Interviewer: What is the target, and where is its site?

Designer: It is the protein with UniProt accession O27280, or possibly one domain of it. The site spans strands, loops and helices, and mixes many charged side chains with a few hydrophobic ones. Every structure and binding effect described here is computed, not measured.

Interviewer: The target sequence is: MDSMNVPEVLEIKRIVEESESVKTFIFSWDFRREVRPGQFVMVWDFRDEKPMSVSLIDPVRSEIGISIRRVGEFTDRVHGLSEGDLLGIRGPYGRGFELMGRDILLVGGGIGMAPLAALADEATARGMRVDALVAARTADELLFLDRLEAAGVNISTCTDDGSCGFKGFAHERLLTLEENHDMAAVCGPEPMMFQVMRILDERDVPAQLSLERYMKCAVGICGQCCLDDTGFRVCAEGPVFWSQELSRVREFGRYRRDPAGRRVPW

The starting antibody Fv is: VH: QVQLVQSGAEVKKPGSSVKVSCKASGGTFRSYAISWVRQAPGQGLEWMGRIIPRFGRANYAQKFQGRVTITADKSTSTAYMELSSLRSEDTAVYYCARDDHYEGHFDPWGQGTAVTVSS VL: DIQMTQSPSSLSASVGDRVTITCRASQSISSYLSWYQQKPGKAPKLLIYAASSLQSGVPSRFSGSGSGTDFTLTITSLQPEDFATYYCQQSDDTPRTFGQGTKVEIK

A model of the two together, with the target as the first chain:
Amino acid sequence: MDSMNVPEVLEIKRIVEESESVKTFIFSWDFRREVRPGQFVMVWDFRDEKPMSVSLIDPVRSEIGISIRRVGEFTDRVHGLSEGDLLGIRGPYGRGFELMGRDILLVGGGIGMAPLAALADEATARGMRVDALVAARTADELLFLDRLEAAGVNISTCTDDGSCGFKGFAHERLLTLEENHDMAAVCGPEPMMFQVMRILDERDVPAQLSLERYMKCAVGICGQCCLDDTGFRVCAEGPVFWSQELSRVREFGRYRRDPAGRRVPW
Amino acid sequence: QVQLVQSGAEVKKPGSSVKVSCKASGGTFRSYAISWVRQAPGQGLEWMGRIIPRFGRANYAQKFQGRVTITADKSTSTAYMELSSLRSEDTAVYYCARDDHYEGHFDPWGQGTAVTVSS
Amino acid sequence: DIQMTQSPSSLSASVGDRVTITCRASQSISSYLSWYQQKPGKAPKLLIYAASSLQSGVPSRFSGSGSGTDFTLTITSLQPEDFATYYCQQSDDTPRTFGQGTKVEIK
Repeated sequence: MDSMNVPEVLEIKRIVEESESVKTFIFSWDFRREVRPGQFVMVWDFRDEKPMSVSLIDPVRSEIGISIRRVGEFTDRVHGLSEGDLLGIRGPYGRGFELMGRDILLVGGGIGMAPLAALADEATARGMRVDALVAARTADELLFLDRLEAAGVNISTCTDDGSCGFKGFAHERLLTLEENHDMAAVCGPEPMMFQVMRILDERDVPAQLSLERYMKCAVGICGQCCLDDTGFRVCAEGPVFWSQELSRVREFGRYRRDPAGRRVPW
Repeated sequence: QVQLVQSGAEVKKPGSSVKVSCKASGGTFRSYAISWVRQAPGQGLEWMGRIIPRFGRANYAQKFQGRVTITADKSTSTAYMELSSLRSEDTAVYYCARDDHYEGHFDPWGQGTAVTVSS
Repeated sequence: DIQMTQSPSSLSASVGDRVTITCRASQSISSYLSWYQQKPGKAPKLLIYAASSLQSGVPSRFSGSGSGTDFTLTITSLQPEDFATYYCQQSDDTPRTFGQGTKVEIK
């Protein structure tokens, strides 16, 4: 076992409040440990450890940002921390997004925009044209809009309640957008990703989707992050998969598993 | 384009307080902060503090801690800066500015509010 | 507090001149540095952020460089509208602090 799999204790350098329920925690980072958009880290609050998306990758300033949605006891504790407080970080882990072509479509729902914001920065730095469809339940939950605009991203929004942009689901808005992208990257609620994947597949747009599963080891040993049917480990073979890889996975978009491993509907 | 529009000039006596308003025009408050910066006549720029209007959380430069209170009213898209126990050296132009959360630069700026403290 | 020291405090230049203003931080601020232009009676205007990124709408004759503790604002061909006071500002730490300013005057 490599000693590099123990958490490194890092000081929270800065906290950016992205919404009422989402904060980005910024840390100094030694980029000898390379980080790519779509990879994740395990965050340790000295009691529990959870996987979190990397949303900011800044090698010039030697900084990373990790965006965390408040959803339970662990994330409540982390959201209660201040600049100067400590967290353990191990990673990065997983397979990140691969960029191709000159025109990319990003489709993000809720916190799923976090890894896509990092990807948008890389894509724009390469001179790619970036379109983003940013989805949420309400306008107040749309993430990273100002940051994406500053990077030169062409933004479309949709909200379930119609409070900003298109009223409806991401896949419904997608049907009204241009079809001329070289690739797409998708991250968000799994039912949304399933519907978006179907549209992109019909359009022959190469698509990469980032999945979330329960994780314990993050290095592929414990099997807690496995997909049904294929045995793919989200922490090792993913979290980013090509749509072709997911087309054989019966589980995707149809059901999930709780921490006890029981099937529950979406 | 978002613009920041401040309240008008004020003349105050030493020992009193002043409250300056800063209203976002052409948009609403977002997740970015509003900072307050002052400039005494013929002098440079001095950061006083900031607030994140969405959450009502304010931070102050230590020099002003205890004398300045920065607040926001989300319903009216307005931030306020109140400076108490005024002295003649508090005579300055007071600016509000949008404070970028990631980069920390200021853009746009309000037009400024002249506050004169004289007996 | 991080102290920001600008040099020179003032300078005189002619239209068409190349002008260089420096800014030194009392500790490393990485690239968390911005430059502002201020004309009499007006609010400051953002020119450069992140040490070298040109703000939208700012003429390309303005450029910024540097990282760590030493930063430079350059105007490659001074125009009549560029006669103003210039400030640097760090955003690496709280409180945000400004340089004392550099007044650029017409010769």

How do we tell the residues apart?

Designer: Antibody residues are marked heavy or light, and the others are the target's. Numbering runs sequentially along each chain.

Interviewer: The first variant is heavy H101Q with light S31Y. How does it fare?

Designer: It is predicted to improve binding greatly and becomes the running best. The start has no reliable placement on the target. Now heavy Q101 rests against V16 and hydrogen-bonds to the E17 backbone, while light Y31 lies against V60 and R61. An amide suits an exposed backbone, and a ring offers packing surface, but neither mutation can take sole credit.

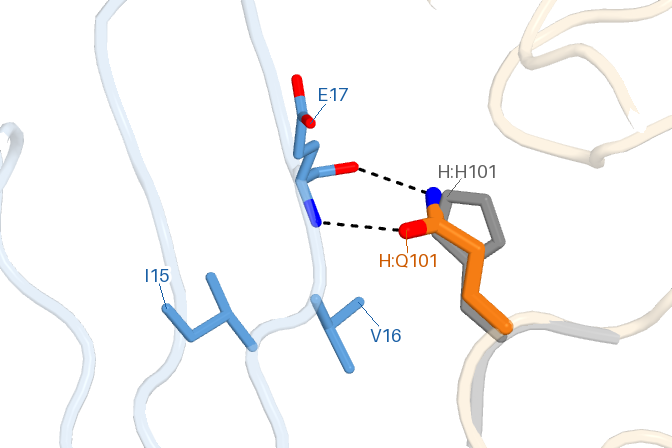
Heavy H101Q is shown by I15, V16 and E17, with the old side chain gray, the new one orange and target residues blue. In every panel, a dashed line is a polar contact in that particular model; the text goes by what most predictions agree on, which may be fewer bonds.

Interviewer: What about heavy A33G/D100V with light Y31S?

Designer: That underperforms in silico and is dropped. Light S31 trades the ring's packing for hydrogen bonds to R61. Neither heavy position has a steady target contact before or after, so the cause is unclear.

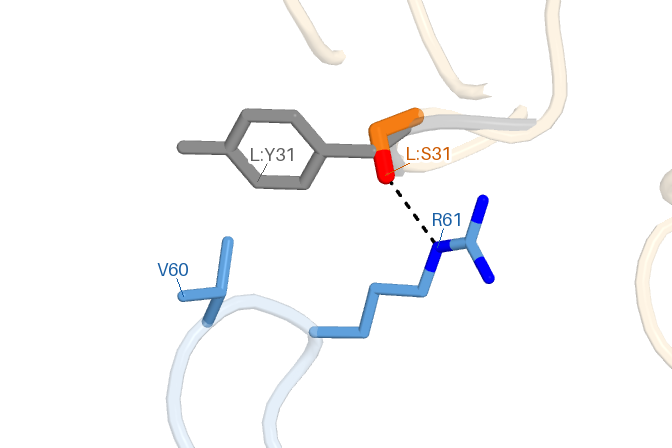
Light Y31S is shown with V60 and R61.

Interviewer: And heavy A33V with light Y31S?

Designer: Predicted binding is about unchanged, so the running best stays. Light S31 makes the same trade, and heavy V33 gains no lasting contact. Heavy R30 loses its salt bridges to D146 and E149, with no evident net cost.

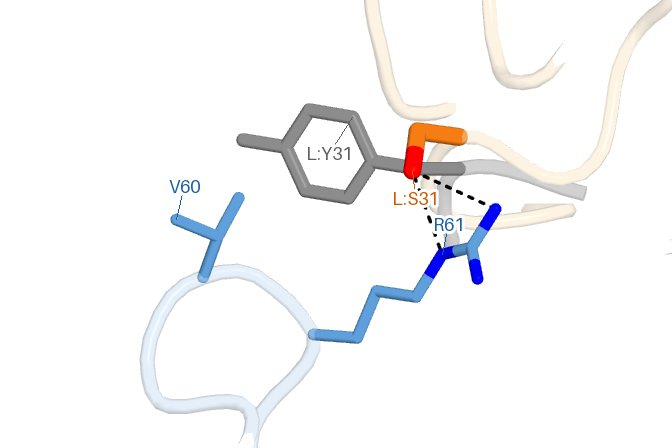
Light Y31S appears beside V60 and R61.

Interviewer: How about heavy A33G/D100A with light Y31S?

Designer: It is computed to be roughly neutral and is not kept. Light S31 again bonds to R61, and light D92 comes near the like-charged E63. Only heavy position 100 separates this from the poorer heavy D100V variant. Neither side chain engages the target, so perhaps the loop accommodates alanine more easily than branched valine.

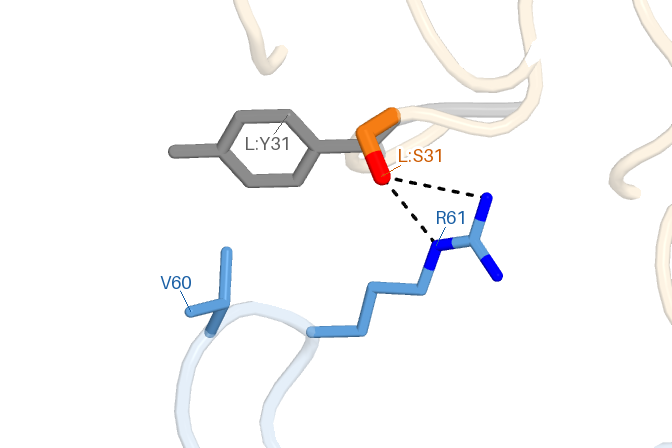
V60 and R61 are drawn around light Y31S.

Interviewer: What does heavy A33G do alone?

Designer: It is expected to help, and it is carried forward. Contacts don't explain why, since this CDR-H1 position holds none steadily either way. Removing the methyl group may give nearby loops room to settle. The accompanying mutations apparently masked that benefit earlier.

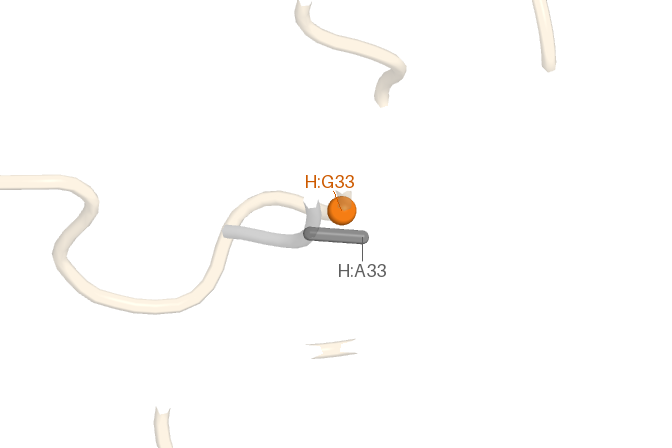
Heavy A33G is shown with no target residue close enough to draw.

Interviewer: What happens with heavy R54V and light Y31S?

Designer: The result is a far poorer predicted binder, and it is set aside. In CDR-H2, valine cannot replace the hydrogen bond from heavy R54 to the D140 backbone. Heavy R30 also loses its salt bridges, although heavy I52 gains contact with E17. Light S31 makes the same trade as in the neutral variants, which points to heavy R54V without isolating it.

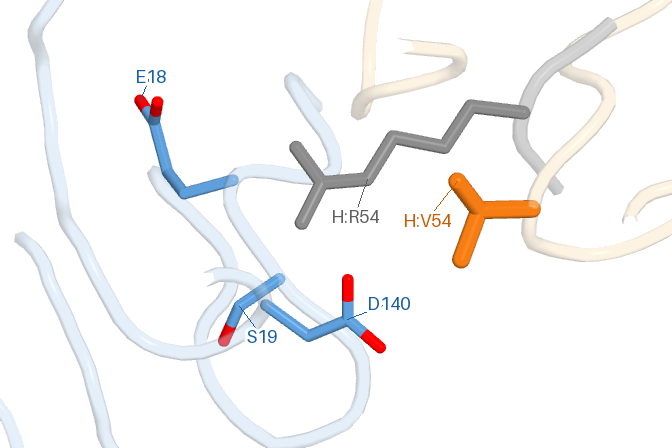
Heavy R54V is shown with E18, S19 and D140.

Interviewer: And heavy Q101N/E103N with light D92Y?

Designer: These are predicted to impair binding severely and are discarded. In the running best, heavy Q101 bonds to the E17 backbone, heavy E103 pairs with R61, and light D92 pairs with K13. The variant has no dependable pose from which to read contacts. Shortening the amide while removing both acids plausibly takes away too much support.

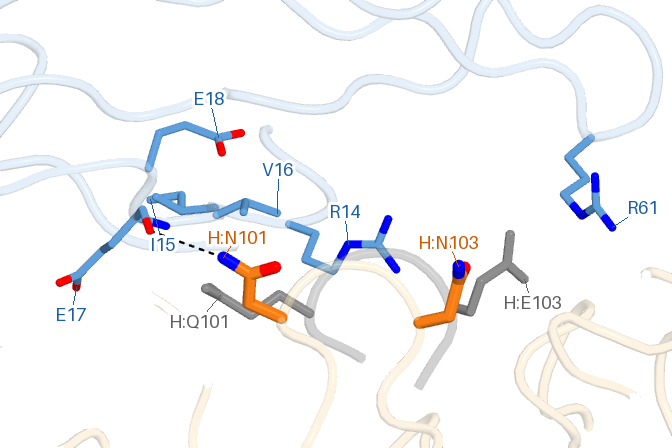
Heavy Q101N/E103N is shown with R14 through E18 and R61.

Interviewer: What comes of heavy N59R/H105N?

Designer: It outperforms the running best in silico and replaces it. Heavy N59 had no steady contact, whereas the long, positive arginine forms a salt bridge with E83. Heavy position 105 engages the target in neither form. Elsewhere, heavy Y102 loses a backbone hydrogen bond to R14, and light R96 no longer sits near that same positive residue. The new bridge and reduced repulsion could both contribute, but the mutations aren't tested separately.

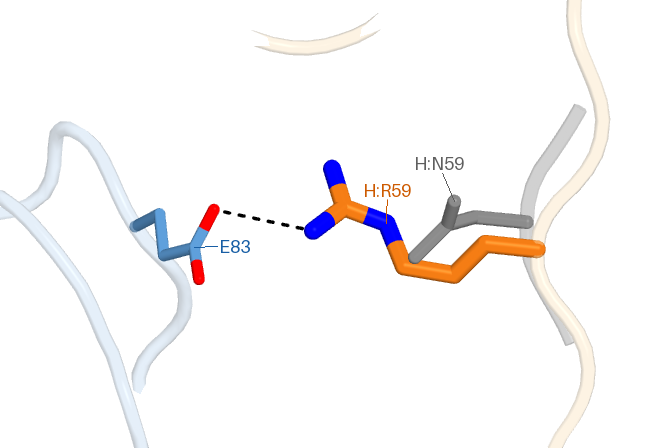
Heavy N59R is shown with E83.

Interviewer: Take heavy F55H/Y102E with light S30H/Y32W. What follows?

Designer: The set is computed to be strongly unfavorable and is left behind. Beforehand, heavy Y102 nestles among V16, I26, L56 and R147 and hydrogen-bonds to E18 and R147. Heavy F55 lies along E17, S19 and E20, light Y32 bonds to R14 and E63, and light S30 grazes R61. Afterward, the placement is uncertain. Glutamate seems ill suited to a partly hydrophobic patch beside E18, though any of these mutations could share the blame.

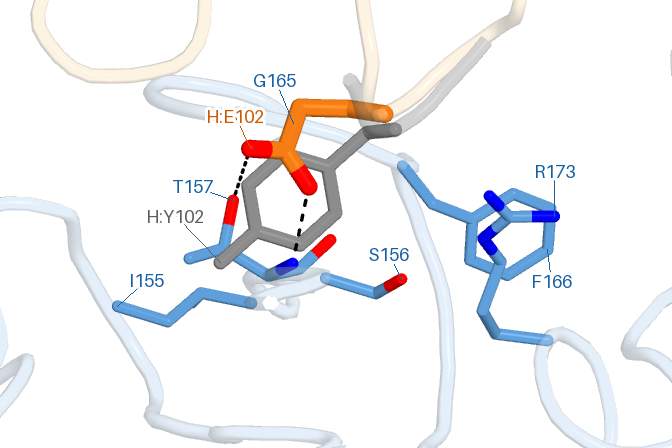
Heavy Y102E is shown with I155, S156, T157, G165, F166 and R173, with the old binder laid onto the new pose.

Interviewer: What about heavy R57Y/R59N/Q101H/Y102W with light Y31W?

Designer: This is expected to hurt badly, so the running best stands. It removes the charges that pair heavy R57 with E17 and heavy R59 with E83, and it replaces heavy Q101, which bonds to the E17 backbone. It also puts bulkier rings where heavy Y102 and light Y31 already fit against the target. No trustworthy pose emerges, so lost attraction and crowding are only possible explanations.

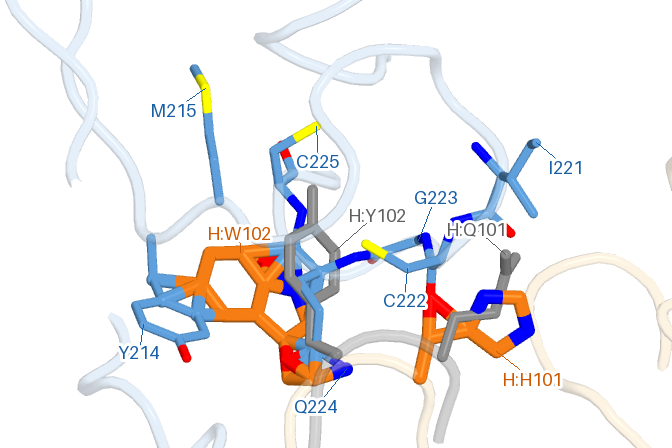
Heavy Q101H/Y102W is shown with Y214, M215 and I221 through C225, with the old binder overlaid on the new pose.

Interviewer: And heavy S31T/F55T/P108Y with light S30N/Y31N?

Designer: It is a slightly better predicted binder, and all five mutations go forward. Heavy T31 keeps serine's hydrogen bonds to D146 and adds packing against E18. Heavy T55 exchanges the ring's broad contact for a hydrogen bond and packing at E17. Light N30 and light N31 both touch and hydrogen-bond to R61, though the V60 contact goes. Heavy Y108, like the proline, has no steady contact.

Elsewhere, heavy R54 shifts a backbone bond from D140 to L142 and meets S19, while light S91 loses its bond to R14. These offsetting changes may explain the small margin.

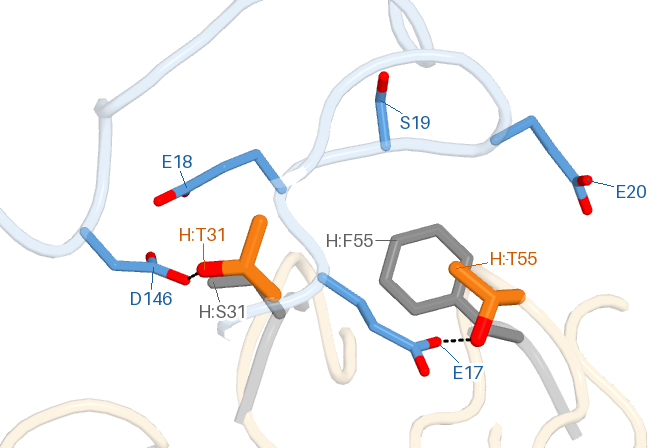
Heavy S31T/F55T is shown with E17 through E20 and D146.

Interviewer: How does heavy Y108P with light D93E compare?

Designer: It comes out about level in silico and is not adopted. Neither position engages the target before or after, although heavy R54 regains its D140 backbone bond. Tyrosine at heavy position 108 therefore looks dispensable.

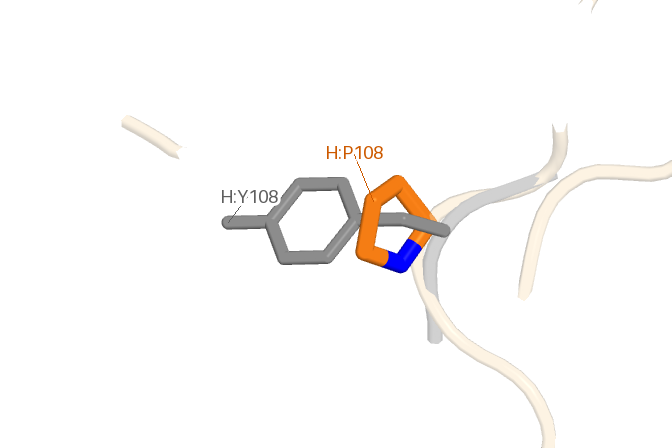
Heavy Y108P is shown with no target residue within drawing range.

Interviewer: What does heavy T31K/R57E/R59Y do?

Designer: It is predicted to impair binding sharply and is rejected. Heavy K31 bonds to the E18 and L142 backbones but gives up D146. Heavy E57 gains a salt bridge with K23, yet faces E17 with a like charge where arginine paired with it. Heavy Y59 loses the E83 bridge and only brushes E17, and heavy R30 loses its bridges too. Despite some new contacts nearby, this acidic surface probably disfavors a less positive CDR-H2.

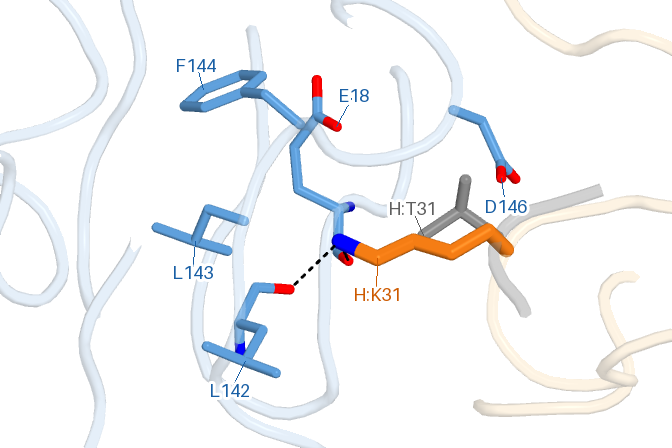
Heavy T31K is shown with E18, L142, L143, F144 and D146.

Interviewer: And heavy Y102F alone?

Designer: It underperforms in silico, so tyrosine stays. Without the hydroxyl, the hydrogen bonds to E18 and R147 vanish, and the ring touches only I26 and L56. Other contacts shift as well: heavy R30 loses E149 and heavy R54 loses L142, while heavy T28 gains D146 and heavy K74 gains E20. The hydroxyl seems to hold the ring in place.

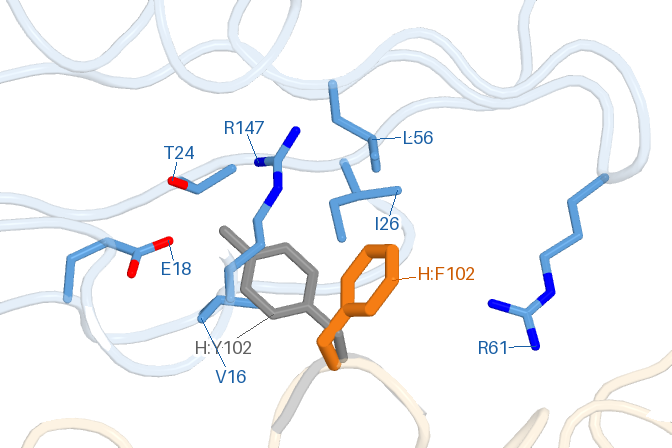
Heavy Y102F is shown with V16, E18, T24, I26, L56, R61 and R147.

Interviewer: Which design is best overall?

Designer: The one carrying heavy S31T/A33G/F55T/N59R/H101Q/H105N/P108Y and light S30N/S31N. It is a far better predicted binder than the start, with a confidently modelled interface.

Its sequence is: VH: QVQLVQSGAEVKKPGSSVKVSCKASGGTFRTYGISWVRQAPGQGLEWMGRIIPRTGRARYAQKFQGRVTITADKSTSTAYMELSSLRSEDTAVYYCARDDQYEGNFDYWGQGTAVTVSS VL: DIQMTQSPSSLSASVGDRVTITCRASQSINNYLSWYQQKPGKAPKLLIYAASSLQSGVPSRFSGSGSGTDFTLTITSLQPEDFATYYCQQSDDTPRTFGQGTKVEIK

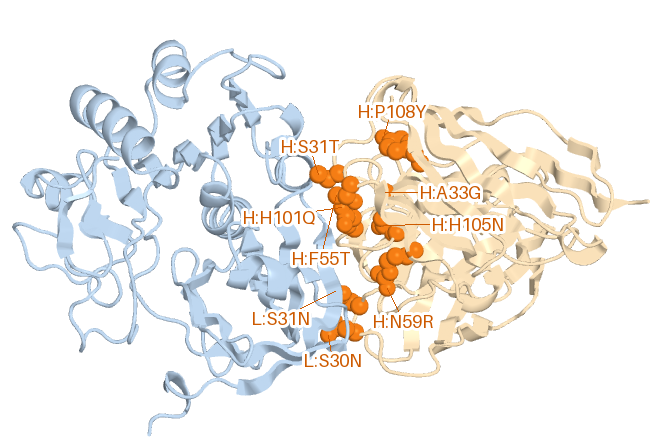
The whole complex shows the target in pale blue, the binder in pale orange and side chains that differ from the start as orange spheres.

Interviewer: So what does this target want from a binder?

Designer: The predictions favor tyrosine at heavy 102, with its ring against V16, I26 and L56 and its hydroxyl bonding to E18 and R147. They also favor glycine at heavy 33. Those two preferences rest on single mutations, while the rest are inferred from combinations and contacts.

Glutamine suits heavy 101, where it reaches the E17 backbone. Arginines at heavy 30, 57 and 59 meet the acids D146, E149, E17 and E83, and another at heavy 54 bonds to target backbone. Threonines fit at heavy 31 and 55. Across the site, the charges reverse: acids at heavy 103 and light 92 meet R61 and K13. Light Y32 spans R14 and E63, and asparagines at light 30 and 31 engage R61, though light 31 tolerates alternatives.

The predictions argue against removing the heavy Y102 hydroxyl, stripping or reversing the paired charges, and replacing several interface aromatics at once.